Binder replacements against a plasmid stabilization system protein

The target is a plasmid stabilization system protein from Alphaproteobacteria.

Target sequence: MVRLTRSAAFLDDLKNTLRTSEESWGRDGRVRYALLVTRALNDLAGDPSRNGVREVSGRPGVFGYHLRHSRDAVPTGHRIGRPRHVVFFQLGDDQQVVRLLRLLHDRMLPSLWMASGDDVL

Starting minibinder sequence: SDEEFEKELEELLEKADKKYEELRKEGKMTKELLKRFMKIDPAEDYLEYIKENGISIKETREKFEKIKKEIKELLQ

None of these binders was made or assayed; all structures and binding effects are predictions.

The first round makes two replacements in the binder's second helix, Pro42→Ile and Tyr46→Lys, and computed binding goes up sharply. Pro42 lay against the target's Ser24 and made a backbone hydrogen bond to its Trp25. Isoleucine gives up that bond but rests against both residues, while Lys46 keeps the tyrosine's contact with target Trp25. Better nonpolar packing or a more regular helix may outweigh losses elsewhere, including the salt bridge from binder Asp17 to target Arg84, though neither replacement can be credited alone. This becomes the working design.

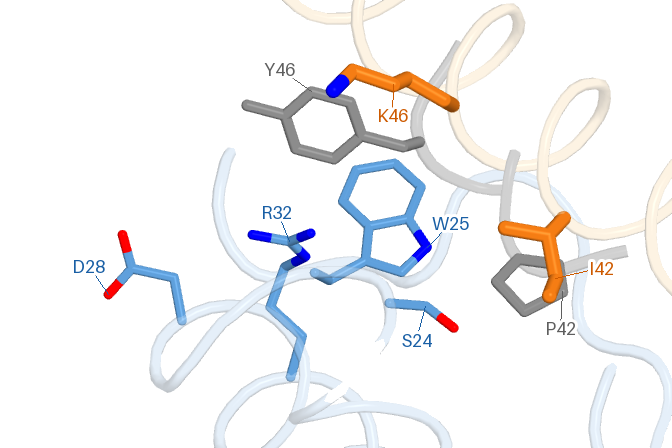
Pro42→Ile and Tyr46→Lys, with old side chains in gray, new ones in orange, and target Ser24, Trp25, Asp28 and Arg32 in blue. The close-ups each come from a single predicted structure, whose polar contacts are dashed; the text counts only contacts that most of the models share.

Round two combines Tyr20→Val and Arg24→Glu in the first helix with Phe37→Leu and Met38→Gly in the second. By the model, this variant is far less likely to bind. Tyr20 and Phe37 both leaned on the target's Arg107, with the tyrosine also hydrogen bonding to its backbone, while Arg24 met target Pro110 and Met38 met target His105. The variant cannot be placed reliably, so its contacts are unknown, but stripping so much bulk from one patch is a plausible cause.

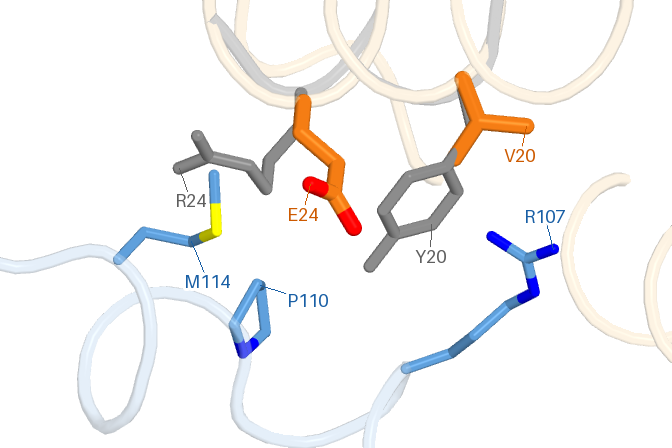
Arg24→Glu and Tyr20→Val, overlaid on the earlier pose, with target Arg107, Pro110 and Met114.

With Asp41→Asn and Asp45→Glu, both in the second helix, computed binding goes down steeply. Asp41 formed salt bridges with the target's Arg84 and Arg107, and Asp45 hydrogen bonded to the target backbone at Gly81 and Arg82. No dependable arrangement emerges for the new residues. Asparagine removes the charge between the arginines and glutamate lengthens a side chain that already reached its partners, so either could be responsible.

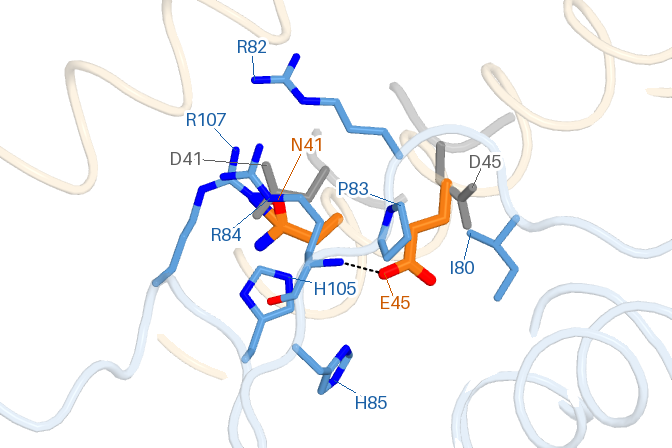
Asp45→Glu and Asp41→Asn among target residues including Arg82, Arg84, His105 and Arg107.

Round four tries Asp41→Gln alone, which leaves the binder much less likely to bind in the model. Glutamine can hydrogen bond, but it is neutral and longer than aspartate, and cannot reproduce the salt bridges to target Arg84 and Arg107. This single replacement is enough to leave the complex undefined, suggesting that the site needs a short, negatively charged side chain.

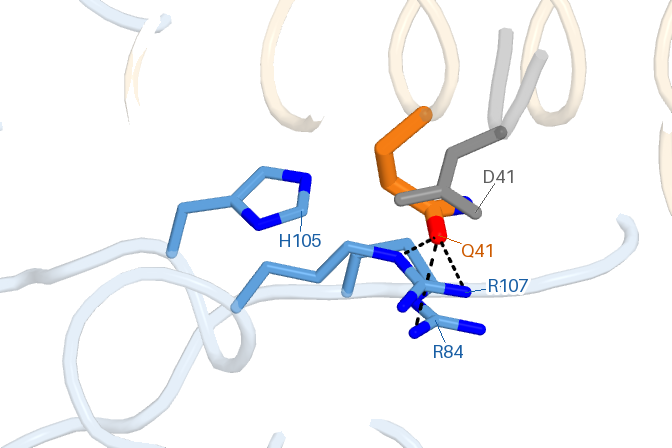
Asp41→Gln beside target Arg84, His105 and Arg107.

One helical turn away, Met38→Gln sends computed binding far down. Methionine rested against the target's His105, whereas the glutamine variant has no trustworthy placement. The two side chains are similar in length, so I would suspect polarity: an amide is a poor substitute for a greasy thioether against the histidine ring. The working design is still the one from round one.

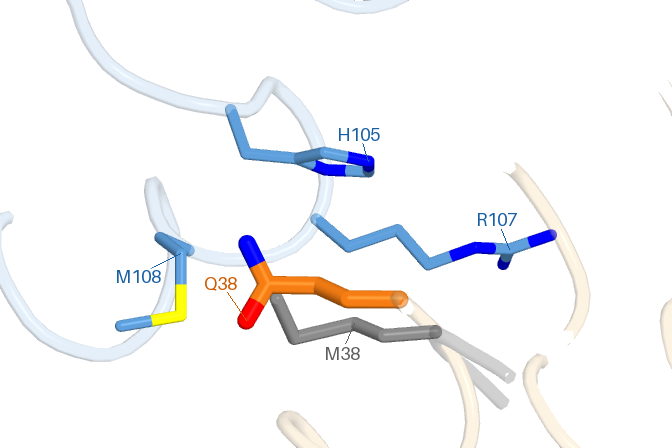
Met38→Gln with target His105, Arg107 and Met108.

Round six makes Ile50→Leu, farther along the second helix, and computed binding goes up. Neither residue keeps a consistent contact with the target, so the interface does not explain the gain. Leucine generally suits a helix better than the beta-branched isoleucine and might help the binder's own fold, but that is conjecture. Leu50 joins the working design.

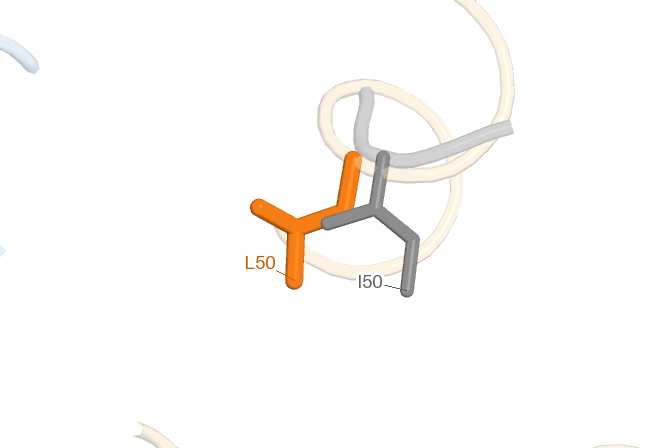
Ile50→Leu, with no target residue near enough to draw.

Next come Leu13→Phe in the first helix and Glu59→Lys in a loop, which leave computed binding essentially unchanged. Neither position engages the target steadily, before or after. Binder Lys63 loses its hydrogen bond to the backbone of target Ser24, with no evident net cost. The pair is not carried forward.

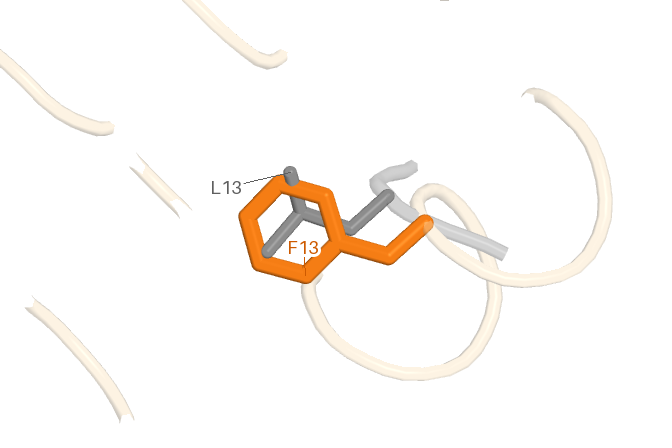
Leu13→Phe, with no target residue within drawing distance.

Round eight brings Tyr20→Phe in the first helix together with Ala43→Leu, Tyr49→Val and Glu52→Leu in the second. The model finds the result far less likely to bind. Tyr20 hydrogen bonded to the backbone of target Arg107, and Ala43 only grazed target Trp25. Tyr49 lay against the target's Arg32 and bonded to its Gly77 backbone, while Glu52 formed salt bridges with target Arg71 and Arg79. Losing the hydroxyls and the carboxylate could explain why no clear binding mode remains, as could crowding by Leu43.

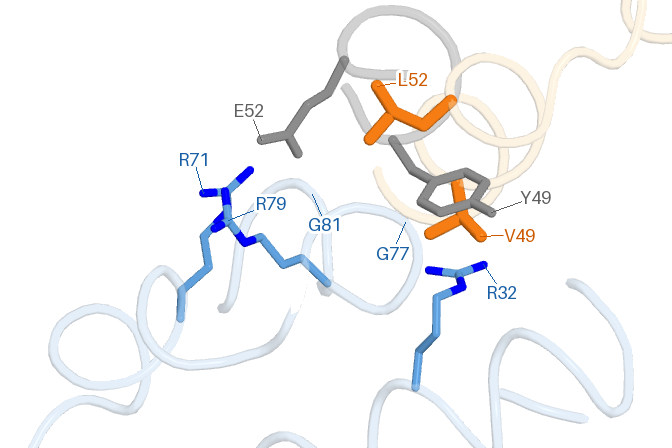
Tyr49→Val and Glu52→Leu, superimposed on the earlier pose, with target Arg32, Arg71, Gly77 and Arg79.

After Phe37→His alone, in the second helix, computed binding drops a long way. The phenyl ring lay against the target's Arg107, and with histidine the binder's position becomes uncertain. Histidine is aromatic too, but smaller and more polar, so the arginine seems to prefer a broad, nonpolar ring as its neighbour. Phe37 stays.

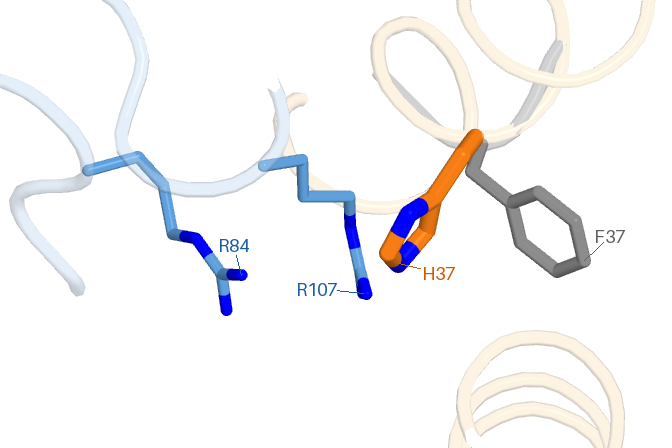
Phe37→His, laid over the earlier pose, near target Arg84 and Arg107.

Round ten combines Leu13→Phe and Glu26→Ser in the first helix with Ala43→Gly and Asp45→Asn in the second, and the binder is more likely to bind, by the model. Positions 13 and 26 have no lasting target contact in either form, and Gly43 brushes target Trp25 as lightly as alanine did. Asn45 preserves the hydrogen bonds to the target backbone at Gly81 and Arg82, which evidently need no negative charge. These unchanged contacts do not reveal the source of the gain. All four replacements enter the working design.

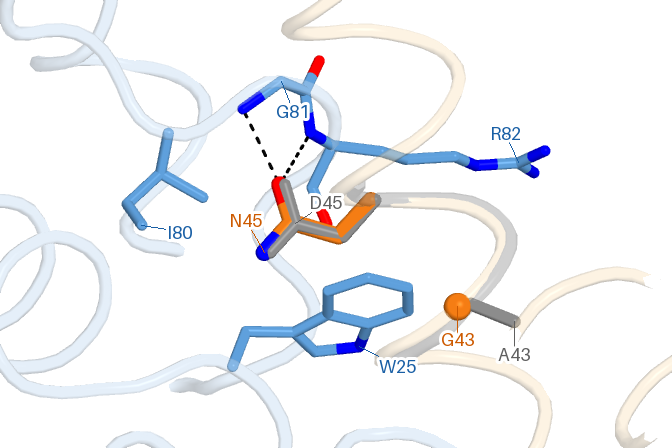
Asp45→Asn and Ala43→Gly with target Trp25, Ile80, Gly81 and Arg82.

Leu34→Asn and Phe37→Lys, early in the second helix, take computed binding down sharply. Leu34 covered part of the target's Arg107 and Met108, and Phe37 met the same arginine. The new contacts cannot be read with confidence. Both replacements make a nonpolar patch polar, and lysine would also bring positive charge toward the arginine, so either may contribute. Neither is kept.

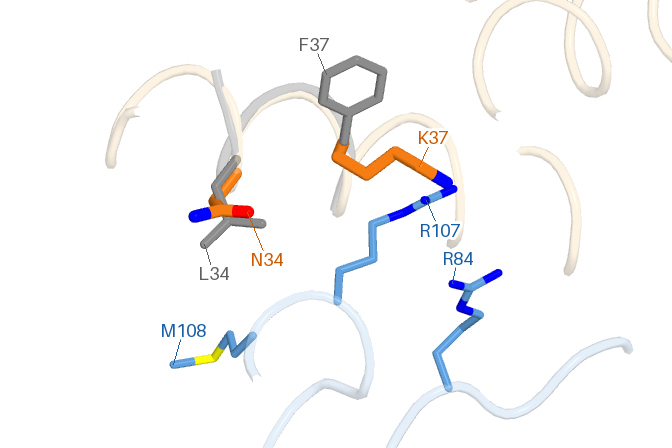
Leu34→Asn and Phe37→Lys, overlaid on the earlier pose, with target Arg84, Arg107 and Met108.

Round twelve changes the middle of that helix with Met38→Thr, Asp41→Gln, Ile42→Thr and Gly43→Thr, and binding becomes much less likely in the model. In the working design, Met38 contacts the target's His105, Arg107 and Met108, and Asp41 adds a hydrogen bond with that histidine to its salt bridges. Ile42 sits against target Ser24, and Gly43 skims target Trp25. The variant finds no convincing fit. Asp41→Gln was already very costly alone, so we learn little about the threonines.

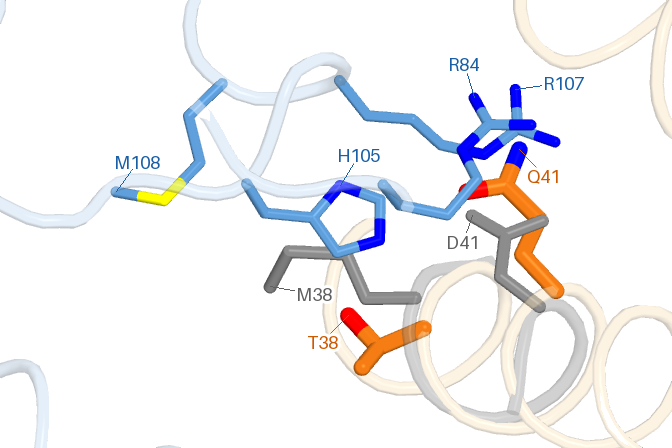
Asp41→Gln and Met38→Thr, placed on the earlier pose, with target Arg84, His105, Arg107 and Met108.

Pairing Phe37→Leu with Asp41→Val gives a large fall in computed binding. Both original residues touched the target's Arg107, one with a ring and the other with a carboxylate that also paired with target Arg84. Leucine and valine offer neither feature, and no reliable complex is predicted. This fits the earlier results at both positions, although the cost of leucine itself is not isolated.

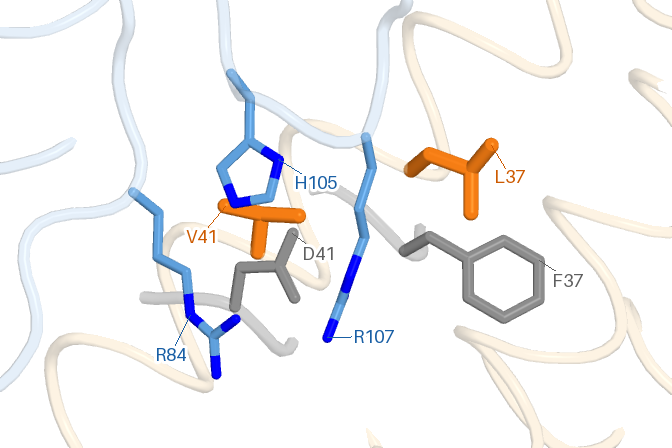
Asp41→Val and Phe37→Leu beside target Arg84, His105 and Arg107.

In round fourteen, Ile67→Leu in the third helix leaves the binder about as likely to bind as before, by the model. Either isomer makes only glancing contact with the target's Trp25. Elsewhere, binder Ile42 picks up target Thr20, while binder Met38 and Thr60 lose touch with target Arg107 and Trp25, respectively. These shifts may offset one another, and the working design retains Ile67.

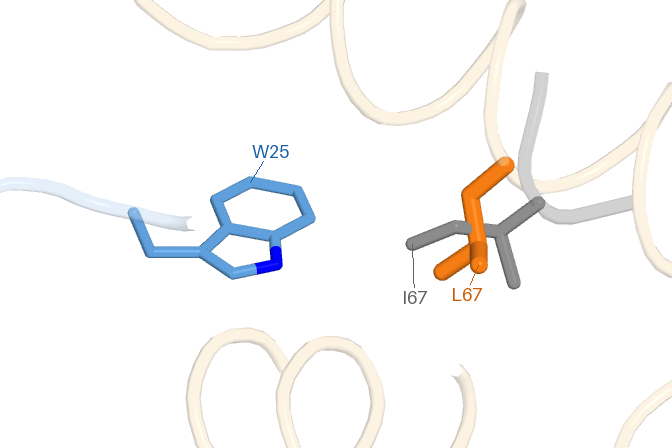
Ile67→Leu near target Trp25.

With Glu48→Asp in the second helix, computed binding holds roughly level. Aspartate keeps the glutamate's contact with target Gly81 and adds a salt bridge to target Arg82, against which binder Asn45 now also rests. The extra contacts bring no clear benefit, perhaps because binder Glu44 already pairs with that arginine. The replacement is not adopted.

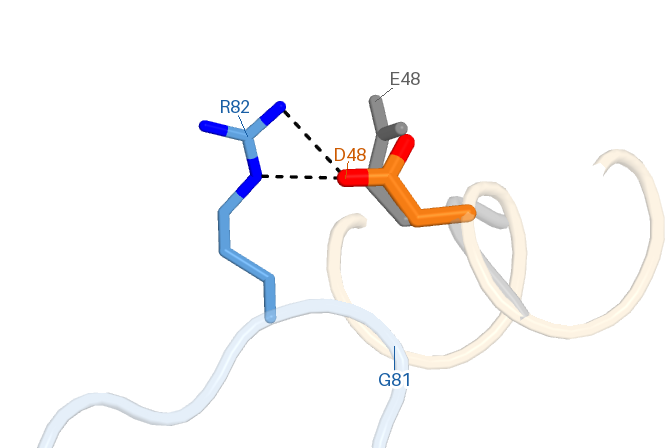
Glu48→Asp with target Gly81 and Arg82.

Round sixteen makes Asn45→Lys in the same helix, and computed binding goes down heavily. Asparagine hydrogen bonded to the target backbone at Gly81 and Arg82; the lysine variant cannot be positioned with any certainty. A long, positive side chain probably fits poorly beside the target's Arg82 and Arg84. A need for a short hydrogen-bond acceptor would account for aspartate and asparagine both serving here, and would agree with the glutamate result in round three.

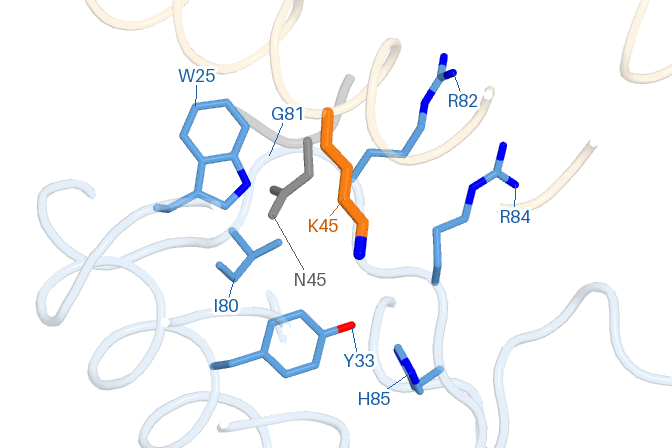
Asn45→Lys among target residues including Ile80, Gly81, Arg82 and Arg84.

Round seventeen combines Phe37→Tyr and Ile42→Phe in the second helix, Thr60→Ala in a loop and Lys63→Asn in the third helix. By the model, the variant is far less likely to bind. Tyr37 scarcely reaches target Arg107, on which phenylalanine rested. Phe42 leaves the target's Ser24 for its Thr20, Ser21 and Tyr33, and makes a backbone hydrogen bond to its Trp25. Ala60 nearly loses threonine's contact with that tryptophan, while Asn63 still touches it but lacks lysine's bond to the target Ser24 backbone. Binder Asn53 also loses its bond to the backbone of target Gly77. The losses presumably outweigh the new contacts, though no single replacement can be blamed.

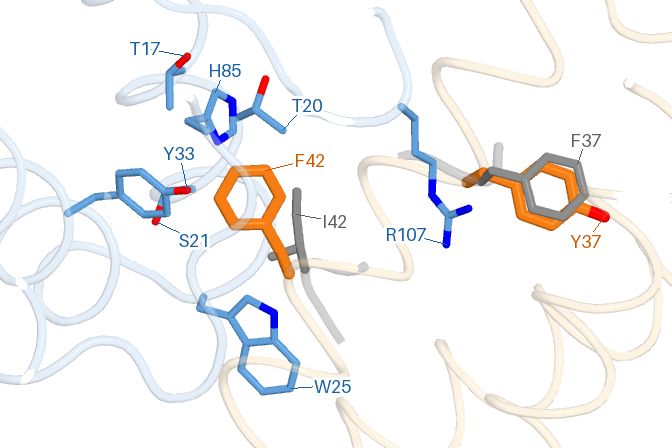
Ile42→Phe and Phe37→Tyr with target residues including Thr20, Ser21, Trp25, Tyr33 and Arg107.

The best design overall is the working design from round ten, whose computed binding is far above that of the start. It carries Leu13→Phe, Glu26→Ser, Pro42→Ile, Ala43→Gly, Asp45→Asn, Tyr46→Lys and Ile50→Leu, and its interface is predicted with confidence.

Final sequence: SDEEFEKELEELFEKADKKYEELRKSGKMTKELLKRFMKIDIGENKLEYLKENGISIKETREKFEKIKKEIKELLQ

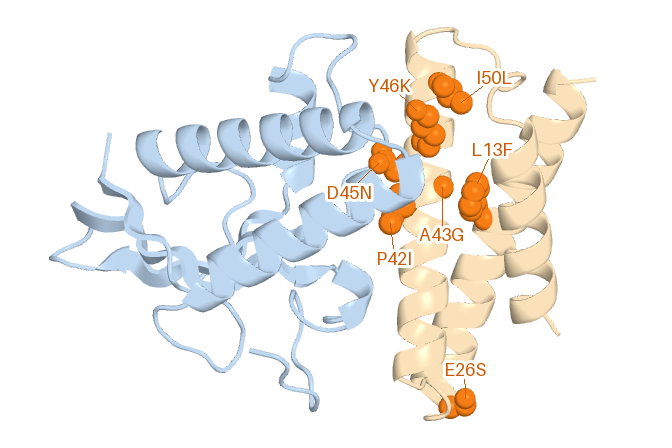
The whole final complex, with the target in pale blue, the binder in pale orange and side chains that differ from the start as orange spheres.

The predictions favor a binder whose second helix meets this arginine-rich surface with both well-placed acids and nonpolar side chains. The clearest preferences, each backed by a single replacement, are aspartate at 41 between target Arg84 and Arg107, phenylalanine at 37 against target Arg107, methionine at 38 against target His105, and a short acceptor at 45, asparagine or aspartate, for the target backbone at Gly81 and Arg82. Binder Tyr20, Leu34, Tyr49 and Glu52 also look worth keeping, although they were changed only in groups.

Around the target's Ser24 and Trp25, the predictions favor binder Ile42 and Lys46 as a pair, with Thr60, Lys63 and Phe64 also lining the tryptophan. Leucine is preferred to isoleucine at binder position 50 despite making no steady target contact. The things to avoid are neutralizing position 41, making 37 or 38 more polar, putting lysine at 45, and assuming that an extra salt bridge will raise computed binding.